The target was a YCII-related domain-containing protein from Agrococcus. Its binding site ran across a helical surface and onto a neighbouring strand, mixing exposed hydrophobic side chains with charged ones.

Target sequence: MAKYLVLTYGDEPAWASMPPEEERRLMAGHRAFAEAAGGAILDTGELEPPSAVVTLRGPAGGEPSATAGPLADNGATLGGYYLLEAAGLDEAKALASLLHESRAGHGGVEIRPVAGG

The starting design, a 79-residue minibinder: SALGLLSEEEVERHLAAMREAPDVILDPETDEEGRYRIAEEFYEIAEAIKGQESVPLHKRIGAIPFVRYYRRLAARKEQ

Modelled complex:
Amino acid sequence: MAKYLVLTYGDEPAWASMPPEEERRLMAGHRAFAEAAGGAILDTGELEPPSAVVTLRGPAGGEPSATAGPLADNGATLGGYYLLEAAGLDEAKALASLLHESRAGHGGVEIRPVAGG
Amino acid sequence: SALGLLSEEEVERHLAAMREAPDVILDPETDEEGRYRIAEEFYEIAEAIKGQESVPLHKRIGAIPFVRYYRRLAARKEQ
């Protein structure tokens, strides 16, 4: 068994104007994922909006400076995570494909193998 | 509170209701204030279930979609 960090991304404007049918698919996808993965979900969280994020950066050996907002990303907003245990990447992909974010046309799902597993 | 420790049977009933809630919340005939009220009720139940360690984690996770939905709904209202 190995561990995978499953990261769900969205596009804030698309989230703000999401049609009711897409909302249903989003909710249903997360339910289906939770039911299929079951006890393989070791942890999960829904993240606060980008306005709540603090980024710390600074020169080597110096003091960090705090800035509001996430470290630069390609316009996709990280919305949540699952820590998933699976036999391999193919199984993690199959489970994560149940999430609406994997096929929404905006955002997406990243599946990041956790080192050591 | 009304949402103190829940039996496993009570948790199953609440999660079943949450599976049907999107039809009510997203119904065109439900006014906007009604949507917020229903979503908030399910959000409170979801948070209570999420924090109850006597229920397996994967059964508690089924509540997460409503937390995400409620936050998006609140964000739309602010615009």
């Amino acid at each position: 068994m190995a561990k995978y960090l499953v990261l769900t991304y969205g596009d804030e404007p698309a989230w703000a104007s999401m049609p009711p049918e897409e909302e249903r698919r989003l909710m249903a996808g997360h339910r289906a994922f939770a039911e299929a993965a079951g006890g393989a979900i070791l942890d999960t969280g829904e993240l606060e909006p980008p306005s709540a994020v603090v980024t710390l950066r600074g020169p080597a050996g110096g003091e960090p400076s705090a800035t509001a907002g996430p470290l630069a990303d390609n316009g996709a907003t990280l919305g949540g995570y699952y820590l998933l245990e699976a036999a391999g990447l193919d199984e993690a992909k199959a489970l994560a494909s149940l999430l609406h974010e994997s096929r929404a046309g905006h955002g997406g799902v990243e599946i990041r193998p956790v080192a050591g597993g | 509170s009304a949402l103190g420790l829940l039996s496993e049977e009570e948790v199953e009933r609440h999660l079943a209701a949450m599976r049907e809630a999107p039809d009510v919340i997203l119904d065109p005939e439900t006014d906007e204030e009604g949507r917020y009220r229903i979503a908030e009720e399910f959000y409170e139940i979801a948070e209570a279930i999420k924090g109850q360690e006597s229920v397996p984690l994967h059964k508690r996770i089924g509540a997460i979609p409503f937390v995400r939905y409620y936050r998006r709904l609140a964000a739309r209202k602010e615009q």

The binder met the site with its first and third helices. Each trial altered the current lead, meaning the best design up to that point. All structures and binding effects here came from computation, and none was measured.

## Trial 1: Arg72

Engineered into the starting design, histidine in place of Arg72 loosened predicted binding. From the third helix, the arginine had rested against the target's Trp15 and formed a salt bridge with its Glu23. Histidine is shorter and mostly neutral, so it probably could not keep that bridge, although the variant gave no reliable pose to inspect.

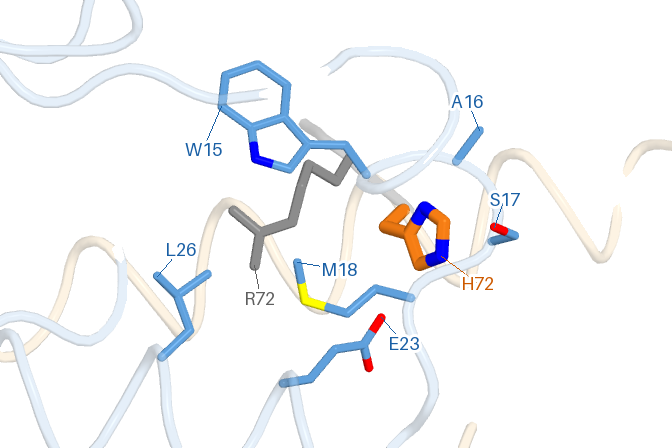
Histidine in place of Arg72 near the target's Trp15 and Glu23, with the old side chain gray, the new one orange and target residues blue. Only one of the repeated predictions is pictured each time, with dashes for its possible hydrogen bonds; the description keeps to bonds found in a majority of the models.

## Trial 2: Leu26

When valine was introduced in place of Leu26, the predicted verdict for binding was impairment. This first-helix leucine had touched the target's Pro20, Glu23 and Arg24. The variant could not be placed confidently, but valine branches right beside the backbone, which may have suited this stretch of helix poorly.

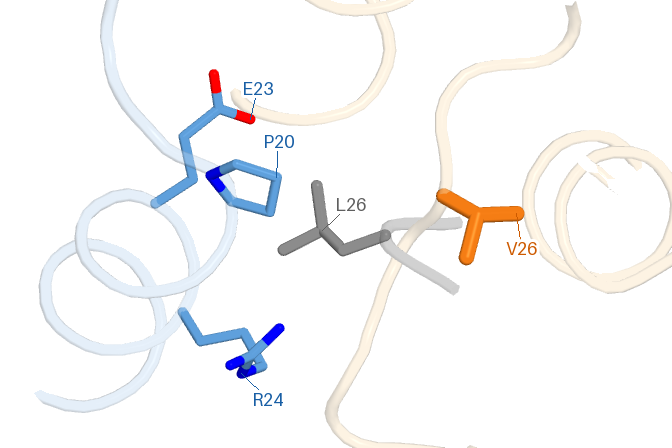
Valine in place of Leu26, beside the target's Pro20, Glu23 and Arg24.

## Trial 3: Gly62

Glutamate in place of Gly62 on the binder left computed binding about flat. The third-helix glycine had made no steady contact. Glutamate reached the target's Arg31 but sat near its like-charged Glu35, and the binder's Arg68 lost hydrogen bonds to the target's His30 and Glu46. Gains and losses may have cancelled, and the change was not kept.

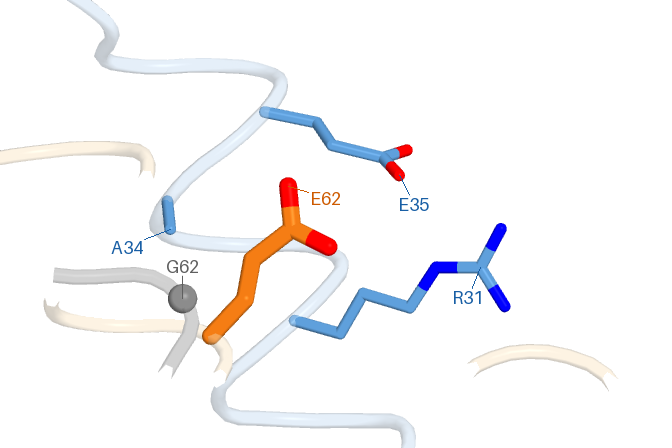
Glutamate in place of Gly62, with the target's Arg31, Ala34 and Glu35.

## Trial 4: Asp27

Built into the current lead, tryptophan in place of Asp27 weakened modelled binding. This loop aspartate had only grazed the target's Arg24, so its contacts did not explain the result. No dependable pose emerged to show whether the bulky ring crowded the site.

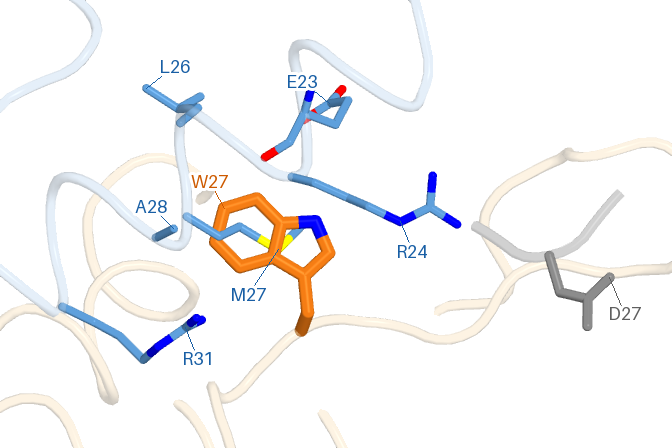
Tryptophan in place of Asp27, laid onto the earlier pose near the target's Arg24 and Met27.

## Trial 5: Arg72

With glutamate in place of Arg72, the computed verdict was poorer binding. The variant's position was uncertain, but an acid now stood where arginine had paired with the target's Glu23. Together with the histidine result, this suggested a preference for a long, positive side chain.

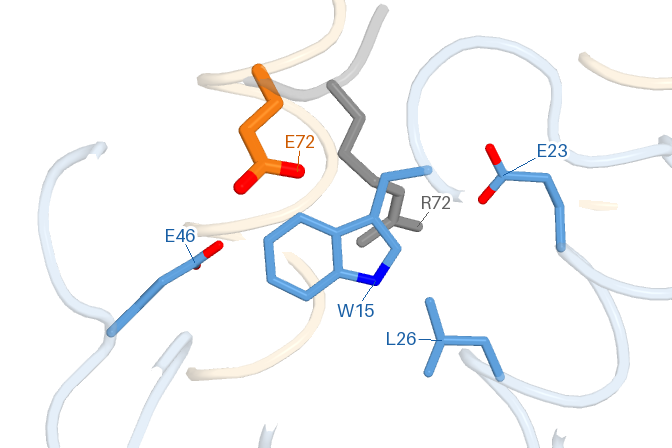
Glutamate in place of Arg72, overlaid on the earlier pose beside the target's Trp15 and Glu23.

## Trial 6: Arg71

Glutamine in place of Arg71 sent predicted binding down against the current lead. This third-helix arginine had formed a salt bridge with the target's Glu48. Losing that attraction was a plausible cause, though there was no trustworthy pose to confirm it.

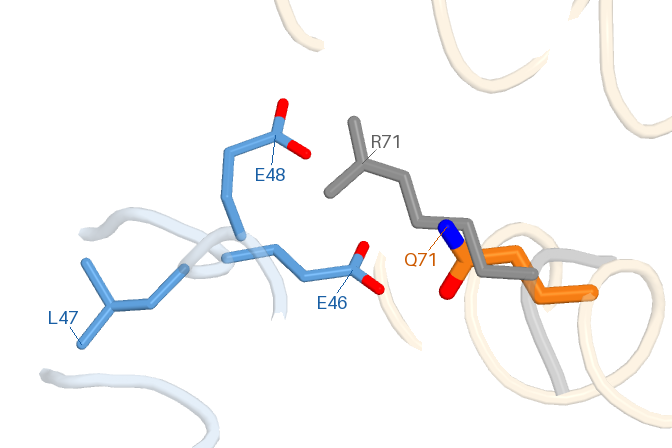
Glutamine in place of Arg71, near the target's Glu46, Leu47 and Glu48.

## Trial 7: Leu57 and Arg71

Engineered in together, glutamate in place of Leu57 and lysine in place of Arg71 loosened predicted binding. On the third helix, the leucine had lain against the target's Leu42 while the arginine paired with its Glu48. Putting charge at a hydrophobic contact could have hurt, as could shortening the positive side chain. The complex was poorly defined, and neither change could be singled out.

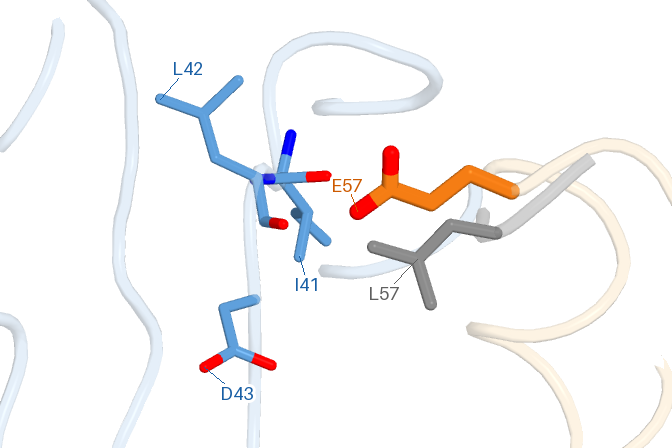
Glutamate in place of Leu57, laid onto the earlier pose by the target's Ile41, Leu42 and Asp43.

## Trial 8: Leu26 and Arg72

When aspartate went in place of Leu26 and methionine in place of Arg72, the prediction was impaired binding. Both original residues had contacted the target's Glu23. The pair added negative charge near that acid and removed its salt-bridge partner, so either might have been responsible. No convincing pose was found.

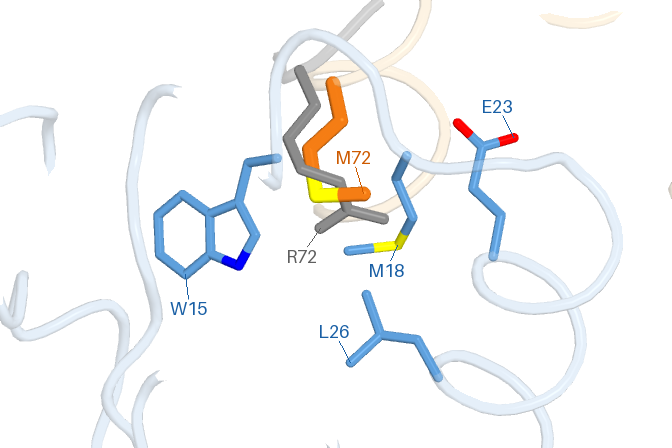
Methionine in place of Arg72, with the target's Trp15, Met18, Glu23 and Leu26.

## Trial 9: His58

Arginine in place of His58 brought computed binding down. The histidine, on the third helix, had sat against Gly38 in a target loop. A longer, charged side chain may have fitted there less well, but the pose was too uncertain to tell. The starting design remained the current lead.

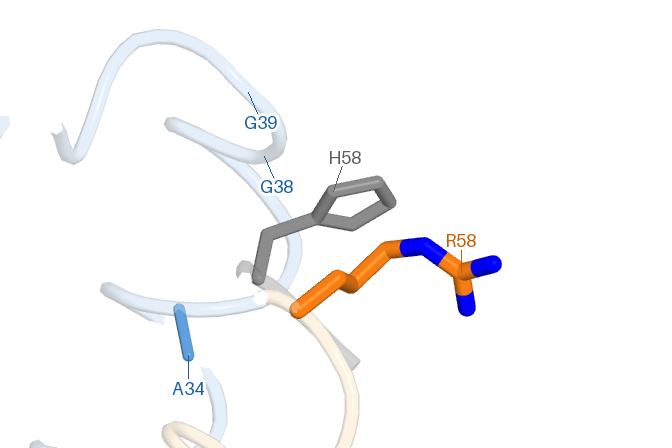
Arginine in place of His58, near the target's Ala34, Gly38 and Gly39.

## Trial 10: Pro65

Built into the current lead, leucine in place of Pro65 tightened predicted binding and was carried forward. Both residues nestled against the target's Met27 and His30. Elsewhere, the binder's Leu57 and Ile61 lost some packing, and its Arg19 came near the target's like-charged Arg31, so the contacts did not explain the gain. Proline cannot donate a backbone hydrogen bond, and removing it may have steadied the third helix.

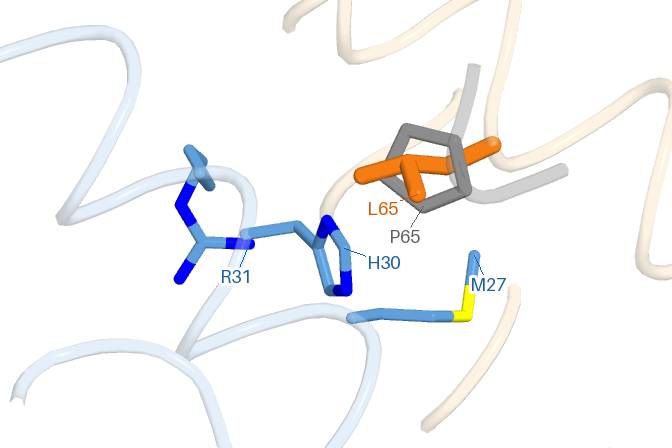
Leucine in place of Pro65, beside the target's Met27, His30 and Arg31.

## Trial 11: Leu26

With alanine in place of Leu26, the predicted verdict was a large improvement in binding, and this became the current lead. Where leucine had touched the target's Pro20, Glu23 and Arg24, alanine met only Arg24. However, the binder's Pro22 now also reached that arginine, its Arg35 met the target's Pro20, and its Arg76 regained a hydrogen bond to the target's Trp15 backbone.

A small residue that favors helices may have let the surrounding surfaces settle together. That would fit the earlier loss with valine, which is smaller than leucine but less comfortable in a helix.

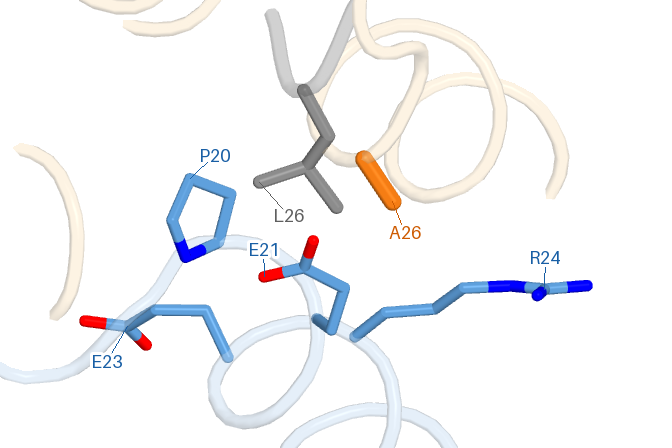
Alanine in place of Leu26, with the target's Pro20, Glu23 and Arg24.

## Trial 12: Met18 and Arg35

Alanine in place of Met18 and lysine in place of Arg35 on the binder lowered modelled binding. The first-helix methionine had brushed the target's Arg31, and the second-helix arginine had leaned on its Pro20. Neither replacement held a steady contact, and the binder's Pro22 and Ala26 both lost the target's Arg24. New contacts from the binder's Arg72 and Arg76 apparently did not compensate, and the pair was dropped.

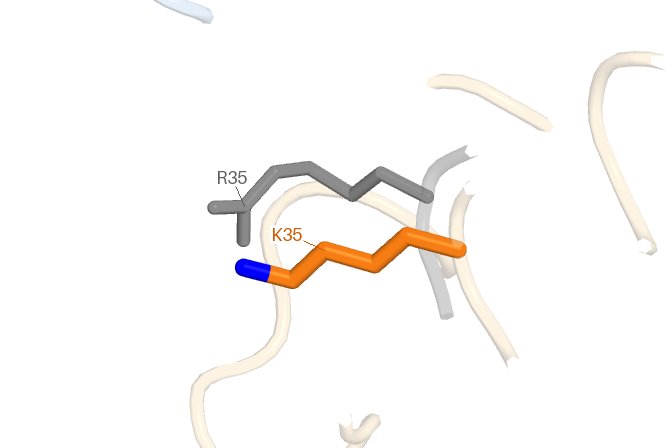
Lysine in place of Arg35, with the old binder laid onto the new pose and no target residue close enough to draw.

## Trial 13: Ala26 and Arg76

Engineered into the current lead, threonine in place of Ala26 and glutamate in place of Arg76 greatly loosened predicted binding. The third-helix arginine had hydrogen-bonded to the target's backbone at Trp15 and Ala16 and paired with its Glu23, whereas glutamate merely skimmed Ala16. Threonine touched the target's Pro20 and Arg24, but the binder's Arg35 and Pro22 lost their respective contacts there. Charge reversal and a branched residue at position 26 were both plausible causes.

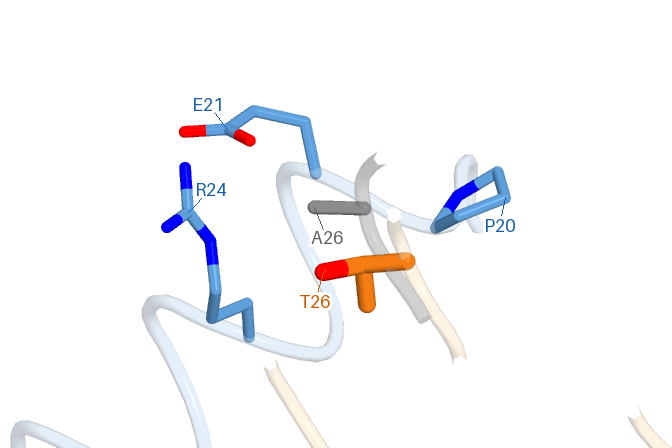
Threonine in place of Ala26, near the target's Pro20, Glu21 and Arg24.

## Trial 14: Leu65 and Arg71

When valine went in place of Leu65 and histidine in place of Arg71, the computed verdict was much stronger binding, and both were kept. Valine preserved the packing against the target's Met27 and His30. The arginine by now only grazed the target's Glu46, and histidine made no steady contact. With the bridge to the target's Glu48 already gone, there was perhaps less to lose than in trial 6. The contacts did not explain the large gain or show which change produced it.

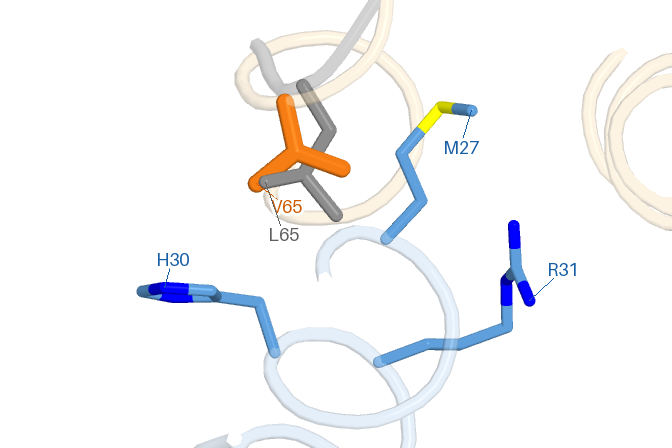
Valine in place of Leu65, with the target's Met27, His30 and Arg31.

## Trial 15: Asp23 and Arg68

Alanine in place of Asp23 and glutamine in place of Arg68 on the binder sent predicted binding far down. On the third helix, glutamine still touched the target's Glu46 but lacked arginine's salt bridge to it. On the first, alanine settled against the target's Arg24, which aspartate had hardly reached, while nearby contacts shifted. The lost bridge was a likely contributor, though neither change was tested alone.

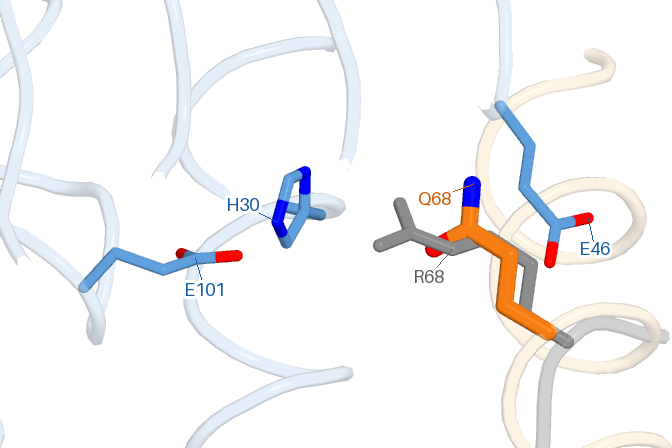
Glutamine in place of Arg68, near the target's His30, Glu46 and Glu101.

## Trial 16: Tyr69

Built into the current lead, arginine in place of Tyr69 sharply weakened modelled binding. The third-helix tyrosine had lain across the target's Glu23 and Met27. Arginine formed a salt bridge with that glutamate and touched the target's Leu26, but gave up Met27. The binder's first helix also lost contacts with the target's Arg24 and Met27. Aromatic packing appeared to be worth more here than an added charge pair.

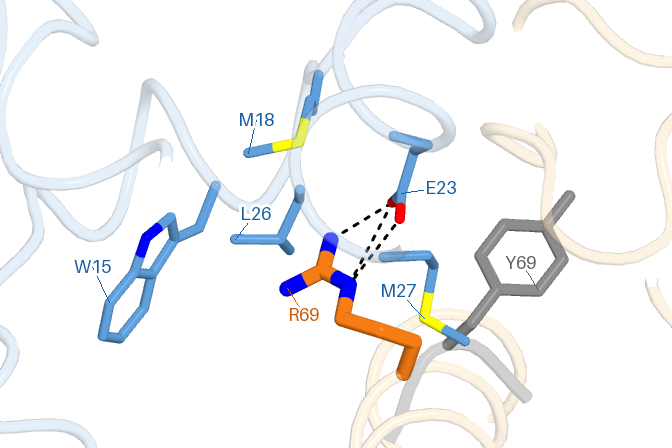
Arginine in place of Tyr69, among the target's Glu23, Leu26 and Met27.

## What the predictions favored

The best design came from trial 14 and was predicted to bind far better than the start. It carried alanine in place of Leu26, valine in place of Pro65 and histidine in place of Arg71.

Its sequence: SALGLLSEEEVERHLAAMREAPDVIADPETDEEGRYRIAEEFYEIAEAIKGQESVPLHKRIGAIVFVRYYHRLAARKEQ

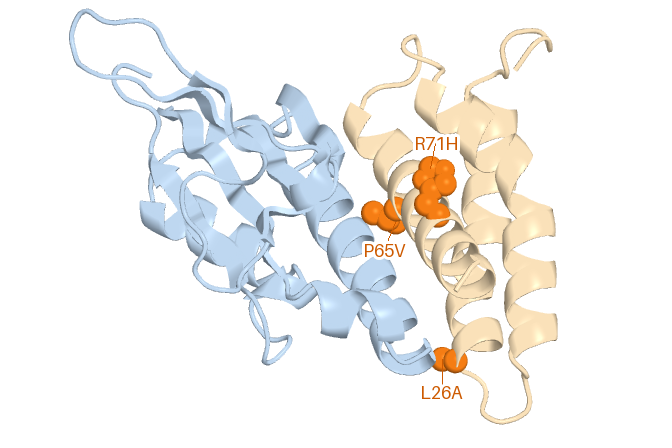
The whole final complex, with the target pale blue, the binder pale orange and side chains that differ from the start as orange spheres.

The predictions favored a binder that covered the target's Met27 and His30 with nonpolar surface: an aromatic ring at position 69 and an aliphatic residue other than proline at 65, supported by Pro22 and Ile61. Around that patch they favored long, positive side chains, with the binder's Arg68 paired to the target's Glu46, and its Arg72 and Arg76 to the target's Glu23.

At the edges, the preferred binder had a small, helix-friendly alanine at 26 and retained Arg35, Leu57 and His58. Arginine at 71 seemed useful only while it reached the target's Glu48. The predictions argued against neutralizing or reversing the charges facing the target's Glu23 and Glu46, placing side chains branched beside the backbone at binder position 26, putting tryptophan at 27, or trading the ring at 69 for another salt bridge.